Let's begin with an aspartate. It sits in a loop of our target, the large ribosomal subunit protein uL18 from Verrucomicrobiota, beside a strand of mostly greasy residues and close to a helix end rich in lysine and glycine. An acid like that invites a positively charged partner.

Here is the target: MKLSKKKELSQKRRWRIRKKVNGTGDRPRVCVRFTNKNIHAQCIDDEKSHTLLGIATTHSDYKDILPNVGGAEKFGSAFGSKIKGAGVSSIVFDRAGRKYHGCVKAFADALRKEGLQF

And here is the first parent, a nanobody: DVQLQESGGGLVQAGGSLRLSCAASGSIDDAIVVGWWRQAPGKEREFVARIASEDIIYLADSVKGRFTISIDSAENTLALQMNRLKPEDTAVYYCFAIDDRLYWGQGTQVTVSS

Structure prediction before any mutation:
Amino acid sequence: MKLSKKKELSQKRRWRIRKKVNGTGDRPRVCVRFTNKNIHAQCIDDEKSHTLLGIATTHSDYKDILPNVGGAEKFGSAFGSKIKGAGVSSIVFDRAGRKYHGCVKAFADALRKEGLQF
Amino acid sequence: DVQLQESGGGLVQAGGSLRLSCAASGSIDDAIVVGWWRQAPGKEREFVARIASEDIIYLADSVKGRFTISIDSAENTLALQMNRLKPEDTAVYYCFAIDDRLYWGQGTQVTVSS
């Protein structure tokens, strides 16, 4: 009981945290990941387990964007434009536990400049 | 590059129906998302509907219960069935598609008279 119950309770706490950042079709979840060479972002409807949109700097259209503050701004503007074009005006921004500064902040600020609410 | 061409617009009385079609030059099934926007004279563009698959459909609140969006893969077309039309639905309707880029059609006029 104790070990199995603790594992079950830990999973329920994680599910509650994910529900706080959980996306819907009307208000999808946007997450971004910075690697040494690239930036990846997704726009997700968690209720339907569906990635609405995704972009990455590995794609030829974005290959010149570097994973730094300036690149995060450019990448965020490009992704924000696609999200708005798909008819989304409000999102849940998922920083994946990261602090809101540097590249993550630049990306999020660019999304807001494109008109996304969060 | 994908080219999108809308058709099916026209004049209809309130309470009537129209079916819009959007033909694509590339495979519409290759797009991640396809859908419709509209713009009434002197107003900002308004999202209408998008579809990613038969089970993944989003409609604006203003058209829920009245409009249906679908893809005909055999005809390589996106359709918007518009029922119980209101004068407020009067607009130029644009289809869009998203894959690596966002593509727009040139628009088709829908006019709903009272």

Numbering runs sequentially along each chain. The structures and binding outcomes I describe are all computer predictions; nobody has measured any of them.

The aspartate is Asp61 of the target, and in the starting model Arg101 of the binder, in CDR3, forms a salt bridge with it. Nearby, the target's strand runs from His50 to Ala56, and its helix end includes Lys82, Gly85 and Ala86. The binder's Arg50, in CDR2, reaches the backbone of target residues Gly25 and Ala86, while its framework residues Trp37 and Phe47 cover Gly85, Ala86 and Gly87.

## Ile98Val

We evaluate binding for Ile98Val, which is predicted to hurt it. Ile98 is in CDR3, resting against the target's Leu53 and Ala86. Val98 still reaches both and adds Lys82, but the binder's Phe47 and Arg50 lose their packing against Ala86. Valine is one carbon smaller, so it may fill this greasy patch less well. The parent stays.

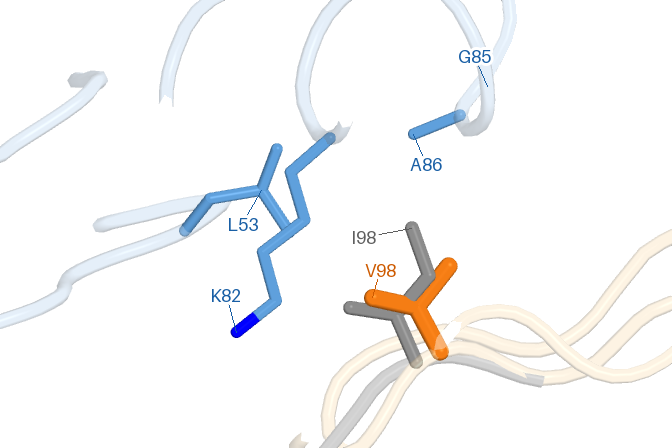
Close-up of Ile98Val, with the old side chain gray, the new one orange, and target residues Leu53, Lys82, Gly85 and Ala86 blue. Throughout, dashed lines are the polar contacts of just the one model drawn; the text follows the consensus of the predictions, so the two can differ.

## Val33Ala

With Val33Ala, the predicted hold of the binder on the target loosens. Val33, in CDR1, makes only light contact with the target's Leu52 and Leu53. With alanine there, the model no longer settles on a trustworthy bound arrangement, so there are no new contacts to read. The smaller side chain probably offers too little hydrophobic surface. The parent stays.

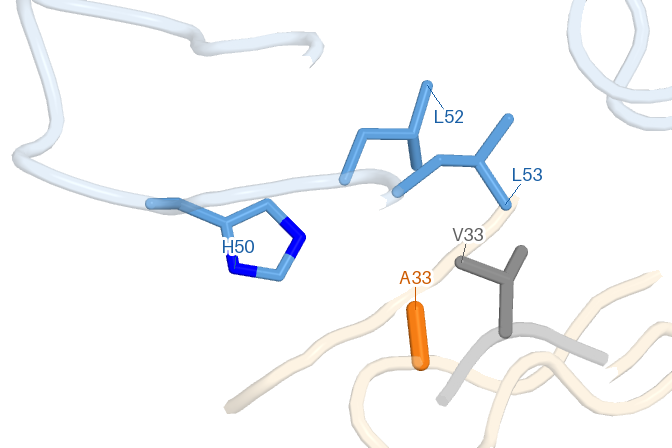
Close-up of Val33Ala, with target residues His50, Leu52 and Leu53.

## Asp100Tyr

Quick pass on Asp100Tyr: it seems to help binding, by prediction. Asp100, in CDR3, touches the target's His59, sits near the like-charged Asp61, and gives a backbone hydrogen bond to Lys82. Tyr100 keeps His59 and that backbone bond, adds packing on Ile55 and Tyr62, and gains a backbone bond to Tyr62. A likely reason is that an aromatic ring replaces a negative charge beside an acid. This mutant becomes the new parent.

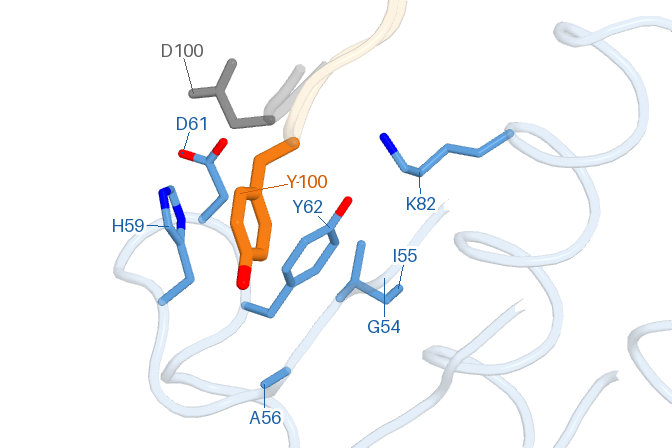
Close-up of Asp100Tyr, with target residues Gly54, Ile55, Ala56, His59, Asp61, Tyr62 and Lys82.

## Ser53Gly

In this binder, Ser53Gly leaves predicted binding about where it was. Ser53, in CDR2, has no lasting contact with the target, and Gly53 only grazes His50. Elsewhere, the binder's Val33 now packs on the target's Leu53. A side chain that does little at the interface probably costs little to remove. The parent stays, with Ser53.

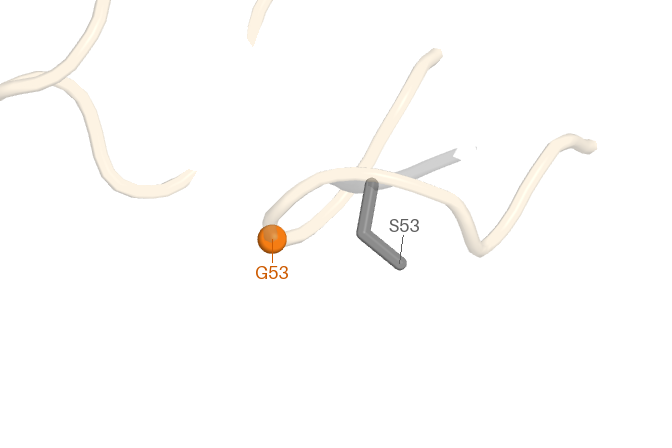
Close-up of Ser53Gly, the old binder laid onto the new pose, with no target residue close enough to be drawn.

## Val33Thr

Once Val33Thr is in the sequence, affinity is predicted to be lower. In the current parent, Val33 packs on the target's Leu52. Thr33 trades that for a hydrogen bond to the backbone of the same leucine. The two side chains are similar in size, so the likely cost is polarity in a greasy spot. The parent keeps valine.

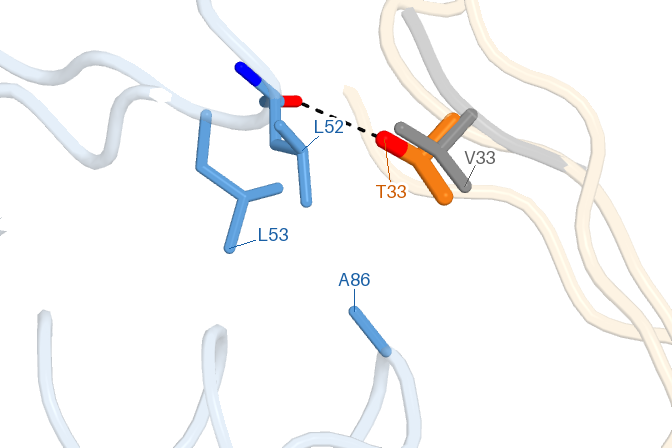
Close-up of Val33Thr, with target residues Leu52, Leu53 and Ala86.

## Tyr100Gly

Mutant Tyr100Gly; predicted target binding strongly diminished. Tyr100 packs on the target's Ile55, His59 and Tyr62, with backbone bonds to Tyr62 and Lys82. Gly100 keeps only the backbone bond to Lys82, and the neighboring Asp99 of the binder loses its own. Glycine has no side chain to replace the ring, which probably accounts for much of the drop. The parent stays.

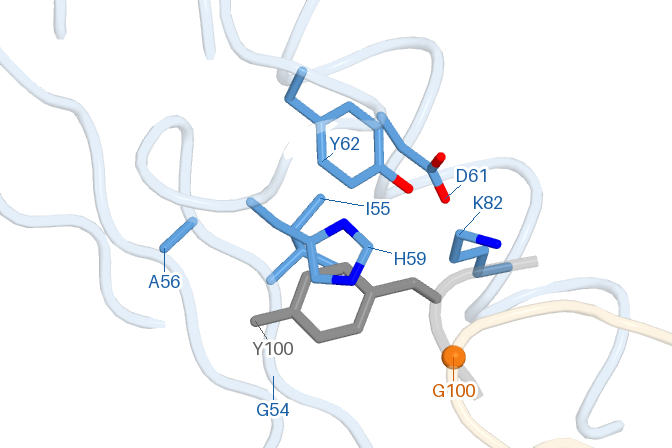
Close-up of Tyr100Gly, with target residues Gly54, Ile55, Ala56, His59, Asp61, Tyr62 and Lys82.

## Leu102Ile

We evaluate binding for Leu102Ile, which is predicted neither to help nor to hurt it appreciably. Leu102, at the end of CDR3, lightly touches the target's Ser81 and Gly85; Ile102 leans on Lys82 instead. The two side chains are equal in size and similarly greasy, which probably explains the small effect. The parent keeps leucine.

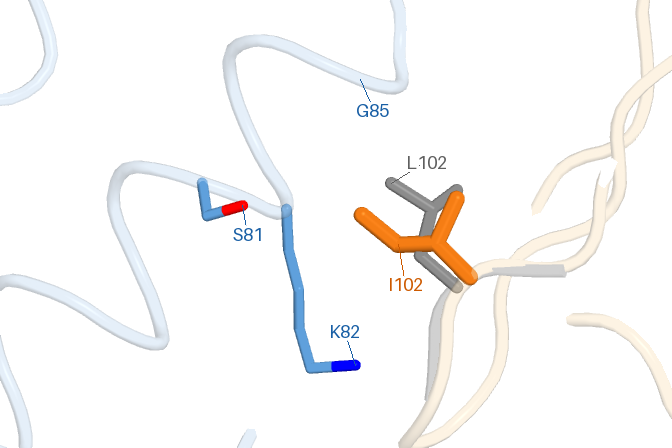
Close-up of Leu102Ile, with target residues Ser81, Lys82 and Gly85.

## Tyr58Arg

With Tyr58Arg, the predicted hold of the binder on the target is essentially unchanged. Tyr58, in CDR2, packs on the target's Gly25 and hydrogen-bonds to Asp45. Arg58 packs on Gly25 and Asp26 and forms salt bridges with both Asp26 and Asp45, while the binder's Ile56 gains contact with Lys48. That looks like a richer set of contacts, yet it brings no predicted gain, and the contacts don't tell us why. The parent keeps tyrosine.

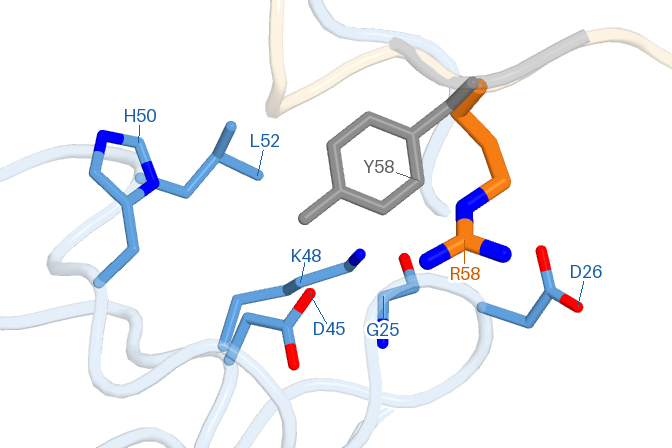
Close-up of Tyr58Arg, with target residues Gly25, Asp26, Asp45, Lys48, His50 and Leu52.

## Ile98Val, on the current parent

Quick pass on Ile98Val, now alongside Tyr100: it seems to hurt binding, again by prediction. Val98 still packs on the target's Leu53 and Ala86, just as Ile98 does, but the binder's Phe47 loses its contact with Ala86. The loss of a little greasy bulk remains the likeliest reason. The parent keeps isoleucine.

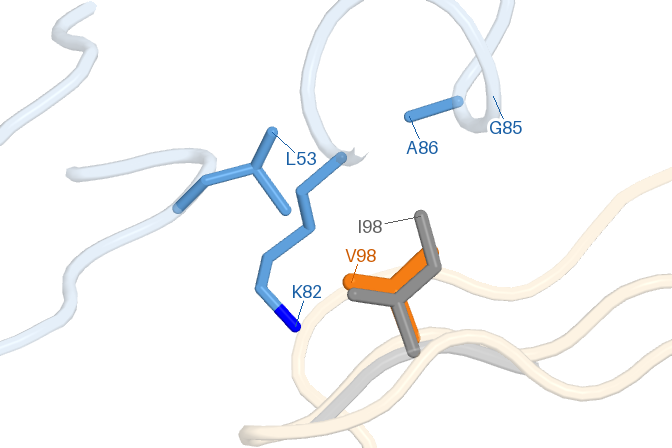
Close-up of Ile98Val in the parent carrying Tyr100, with target residues Leu53, Lys82, Gly85 and Ala86.

## Tyr100Trp

In this binder, Tyr100Trp reduces predicted binding. Trp100 packs on the same three target residues as Tyr100, namely Ile55, His59 and Tyr62, and the backbone bonds to Tyr62 and Lys82 both persist. So the listed contacts don't explain the loss. Tryptophan is larger, and it may simply fit less comfortably. The parent keeps tyrosine.

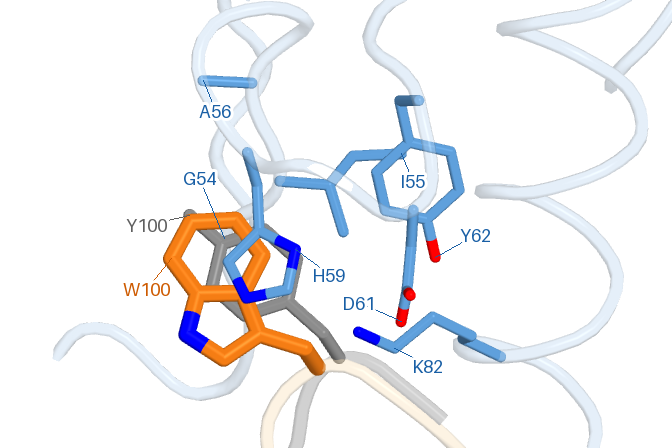
Close-up of Tyr100Trp, with target residues Gly54, Ile55, Ala56, His59, Asp61, Tyr62 and Lys82.

## Arg50Lys

Once Arg50Lys is in the sequence, affinity is predicted to be far lower. Arg50's side chain hydrogen-bonds to the backbone of the target's Gly25 and Ala86 and packs on Leu52 and Ala86. With Lys50, the model yields no dependable bound arrangement. Lysine keeps the positive charge, so charge alone is probably not what this position supplies. The parent keeps arginine.

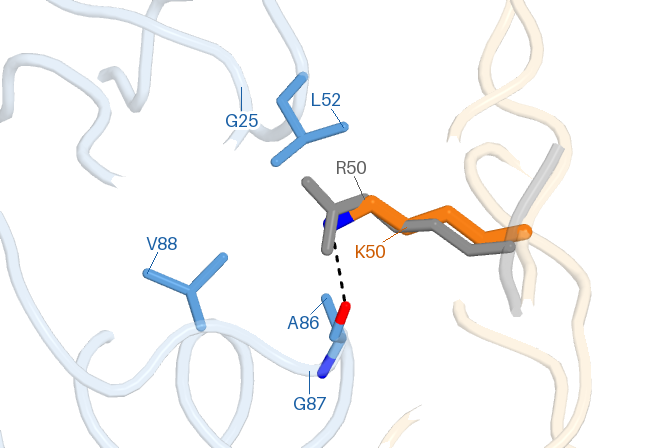
Close-up of Arg50Lys, with target residues Gly25, Leu52, Ala86, Gly87 and Val88.

## Tyr58Trp

Mutant Tyr58Trp; predicted target binding diminished. Trp58 still packs on the target's Gly25 and adds Asp26, but its hydrogen bond goes to Asp26 rather than Asp45. One acid is exchanged for another, and the contacts give no clear reason for the loss. The parent stays.

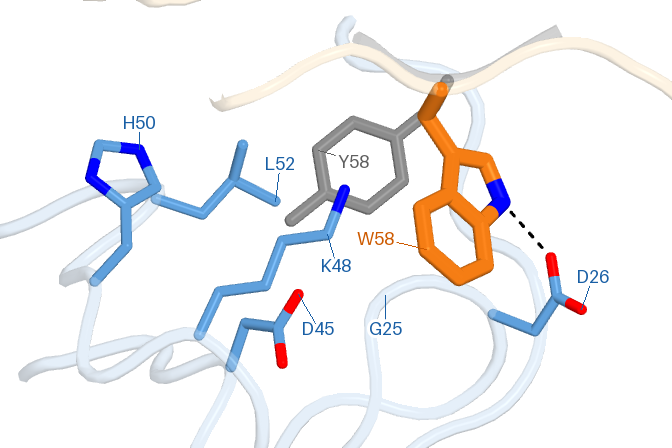
Close-up of Tyr58Trp, with target residues Gly25, Asp26, Asp45, Lys48, His50 and Leu52.

## Ala52Ser

We evaluate binding for Ala52Ser, which is predicted to help it. Ala52, in CDR2, packs on the target's His50. Ser52 keeps that contact and adds a hydrogen bond to the same histidine, a likely source of the gain. Other binder residues shift too: Val33 packs on Leu53, Ile56 on Lys48, and Tyr58 moves its hydrogen bond from Asp45 to Asp26. This is the new parent, carrying Tyr100 and Ser52.

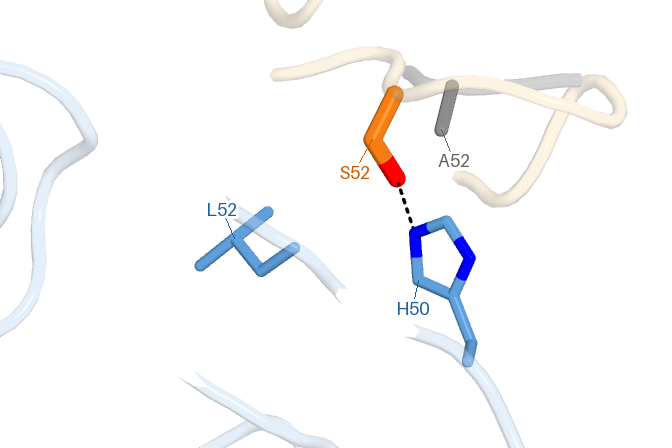
Close-up of Ala52Ser, with target residues His50 and Leu52.

## Arg101Leu

With Arg101Leu, the predicted hold of the binder on the target loosens dramatically. Arg101 holds the salt bridge to Asp61, the aspartate we began with. Leucine has no charge to offer it, which probably matters a great deal. The predicted pose changes as well: Leu101 now lies against Arg33 and Gln42, elsewhere on the target. The parent keeps arginine.

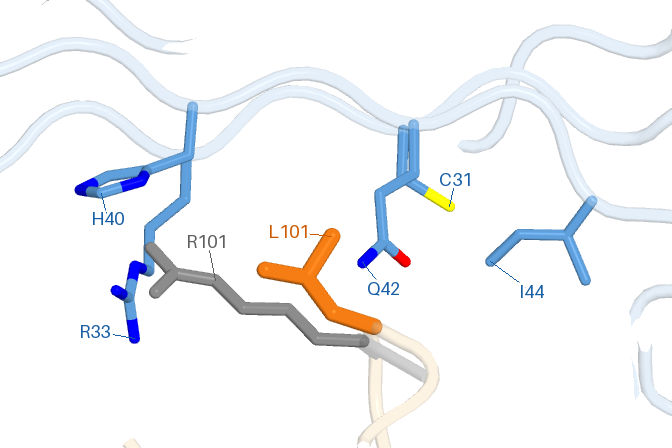
Close-up of Arg101Leu, the old binder laid onto the new pose, with target residues Cys31, Arg33, His40, Gln42 and Ile44.

## Ile56Ser

Quick pass on Ile56Ser: it seems to hurt predicted binding. Ile56, in CDR2, packs on the target's Lys48 and His50. Ser56 keeps His50 but swaps its packing on Lys48 for a hydrogen bond. That bond probably doesn't repay the lost hydrophobic bulk. The parent keeps isoleucine.

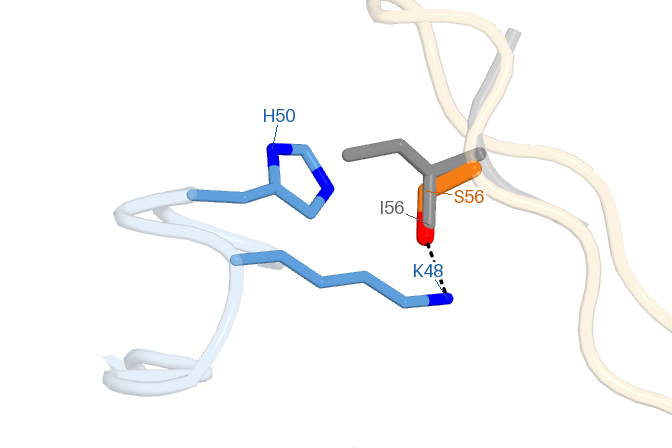
Close-up of Ile56Ser, with target residues Lys48 and His50.

## Arg50Gly

In this binder, Arg50Gly sharply reduces predicted binding. The parent's Arg50 bonds to the backbone of the target's Gly25 and Ala86 and packs on Leu52. Glycine has no side chain to do any of this, and once more the model finds no reliable bound arrangement. The parent stays.

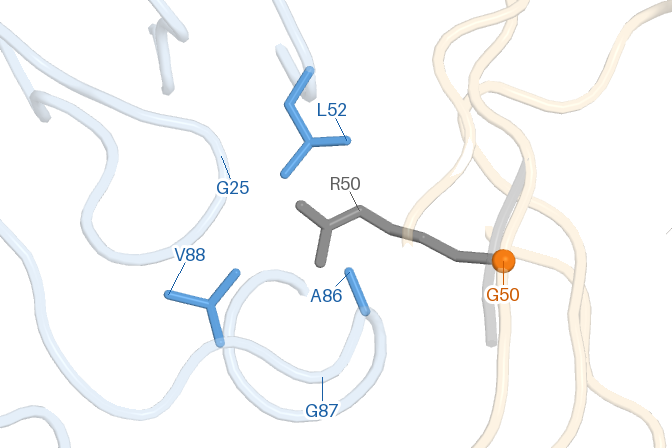
Close-up of Arg50Gly, the mutant laid onto the parent's pose, with target residues Gly25, Leu52, Ala86, Gly87 and Val88.

## Ile32Gln

Once Ile32Gln is in the sequence, affinity is predicted to be higher. Ile32, in CDR1, packs on the target's Leu53. Gln32 keeps that contact and adds a side-chain hydrogen bond to the backbone of Gly54, which likely helps. The binder's Ile98 also gains contact with Gly85. The mutation is carried forward.

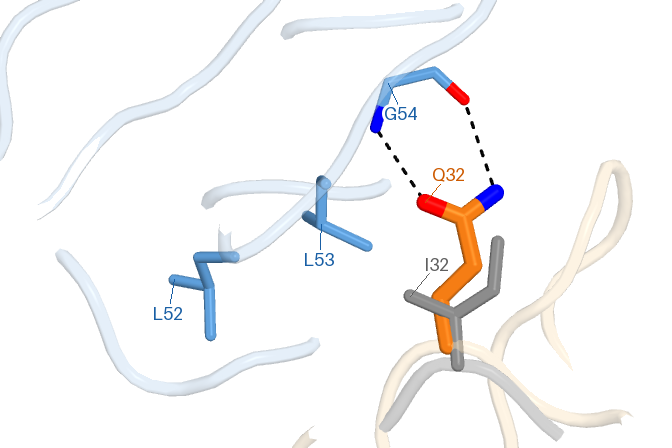
Close-up of Ile32Gln, with target residues Leu52, Leu53 and Gly54.

## Where we end up

This last mutant is the best design overall. It differs from the start by Asp100Tyr, Ala52Ser and Ile32Gln, and it is predicted to bind far better, with a confidently modelled interface.

The final sequence: DVQLQESGGGLVQAGGSLRLSCAASGSIDDAQVVGWWRQAPGKEREFVARISSEDIIYLADSVKGRFTISIDSAENTLALQMNRLKPEDTAVYYCFAIDYRLYWGQGTQVTVSS

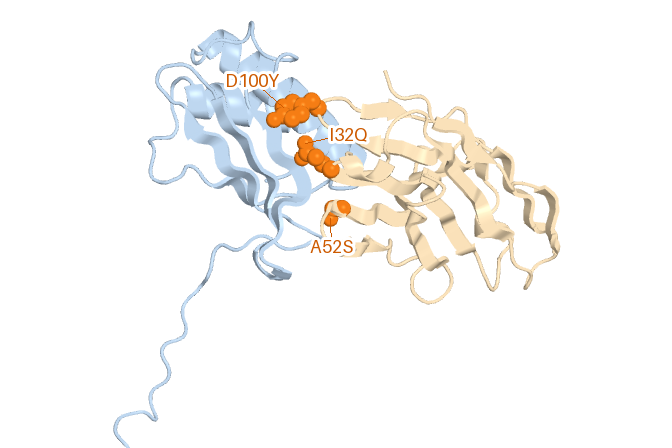
The whole final complex, target pale blue and binder pale orange, with the side chains that differ from the start shown as orange spheres.

## What this target wants

Two arginines carry the most weight in these predictions. At position 101, a positive charge faces the target's Asp61, and leucine there fails badly. At position 50, arginine itself is favored: neither lysine nor glycine holds up.

Next comes the greasy strand. The predictions favor isoleucine at 98 over valine, valine at 33 over alanine or threonine, and isoleucine at 56 over serine. So avoid trimming these side chains or making them polar.

Polarity does pay where it adds a hydrogen bond and keeps the existing contact, as with serine at 52 facing His50 and glutamine at 32 facing Gly54. Neighboring contacts shift in both mutants, so the new bonds may not deserve all the credit.

At position 100, tyrosine is favored over aspartate, tryptophan and especially glycine. An aromatic ring suits the patch around Ile55, His59 and Tyr62, but bigger is not better. At 58, tyrosine and arginine come out alike and tryptophan worse. Positions 53 and 102 tolerate the one change tried at each, so they look like poor places to seek large gains.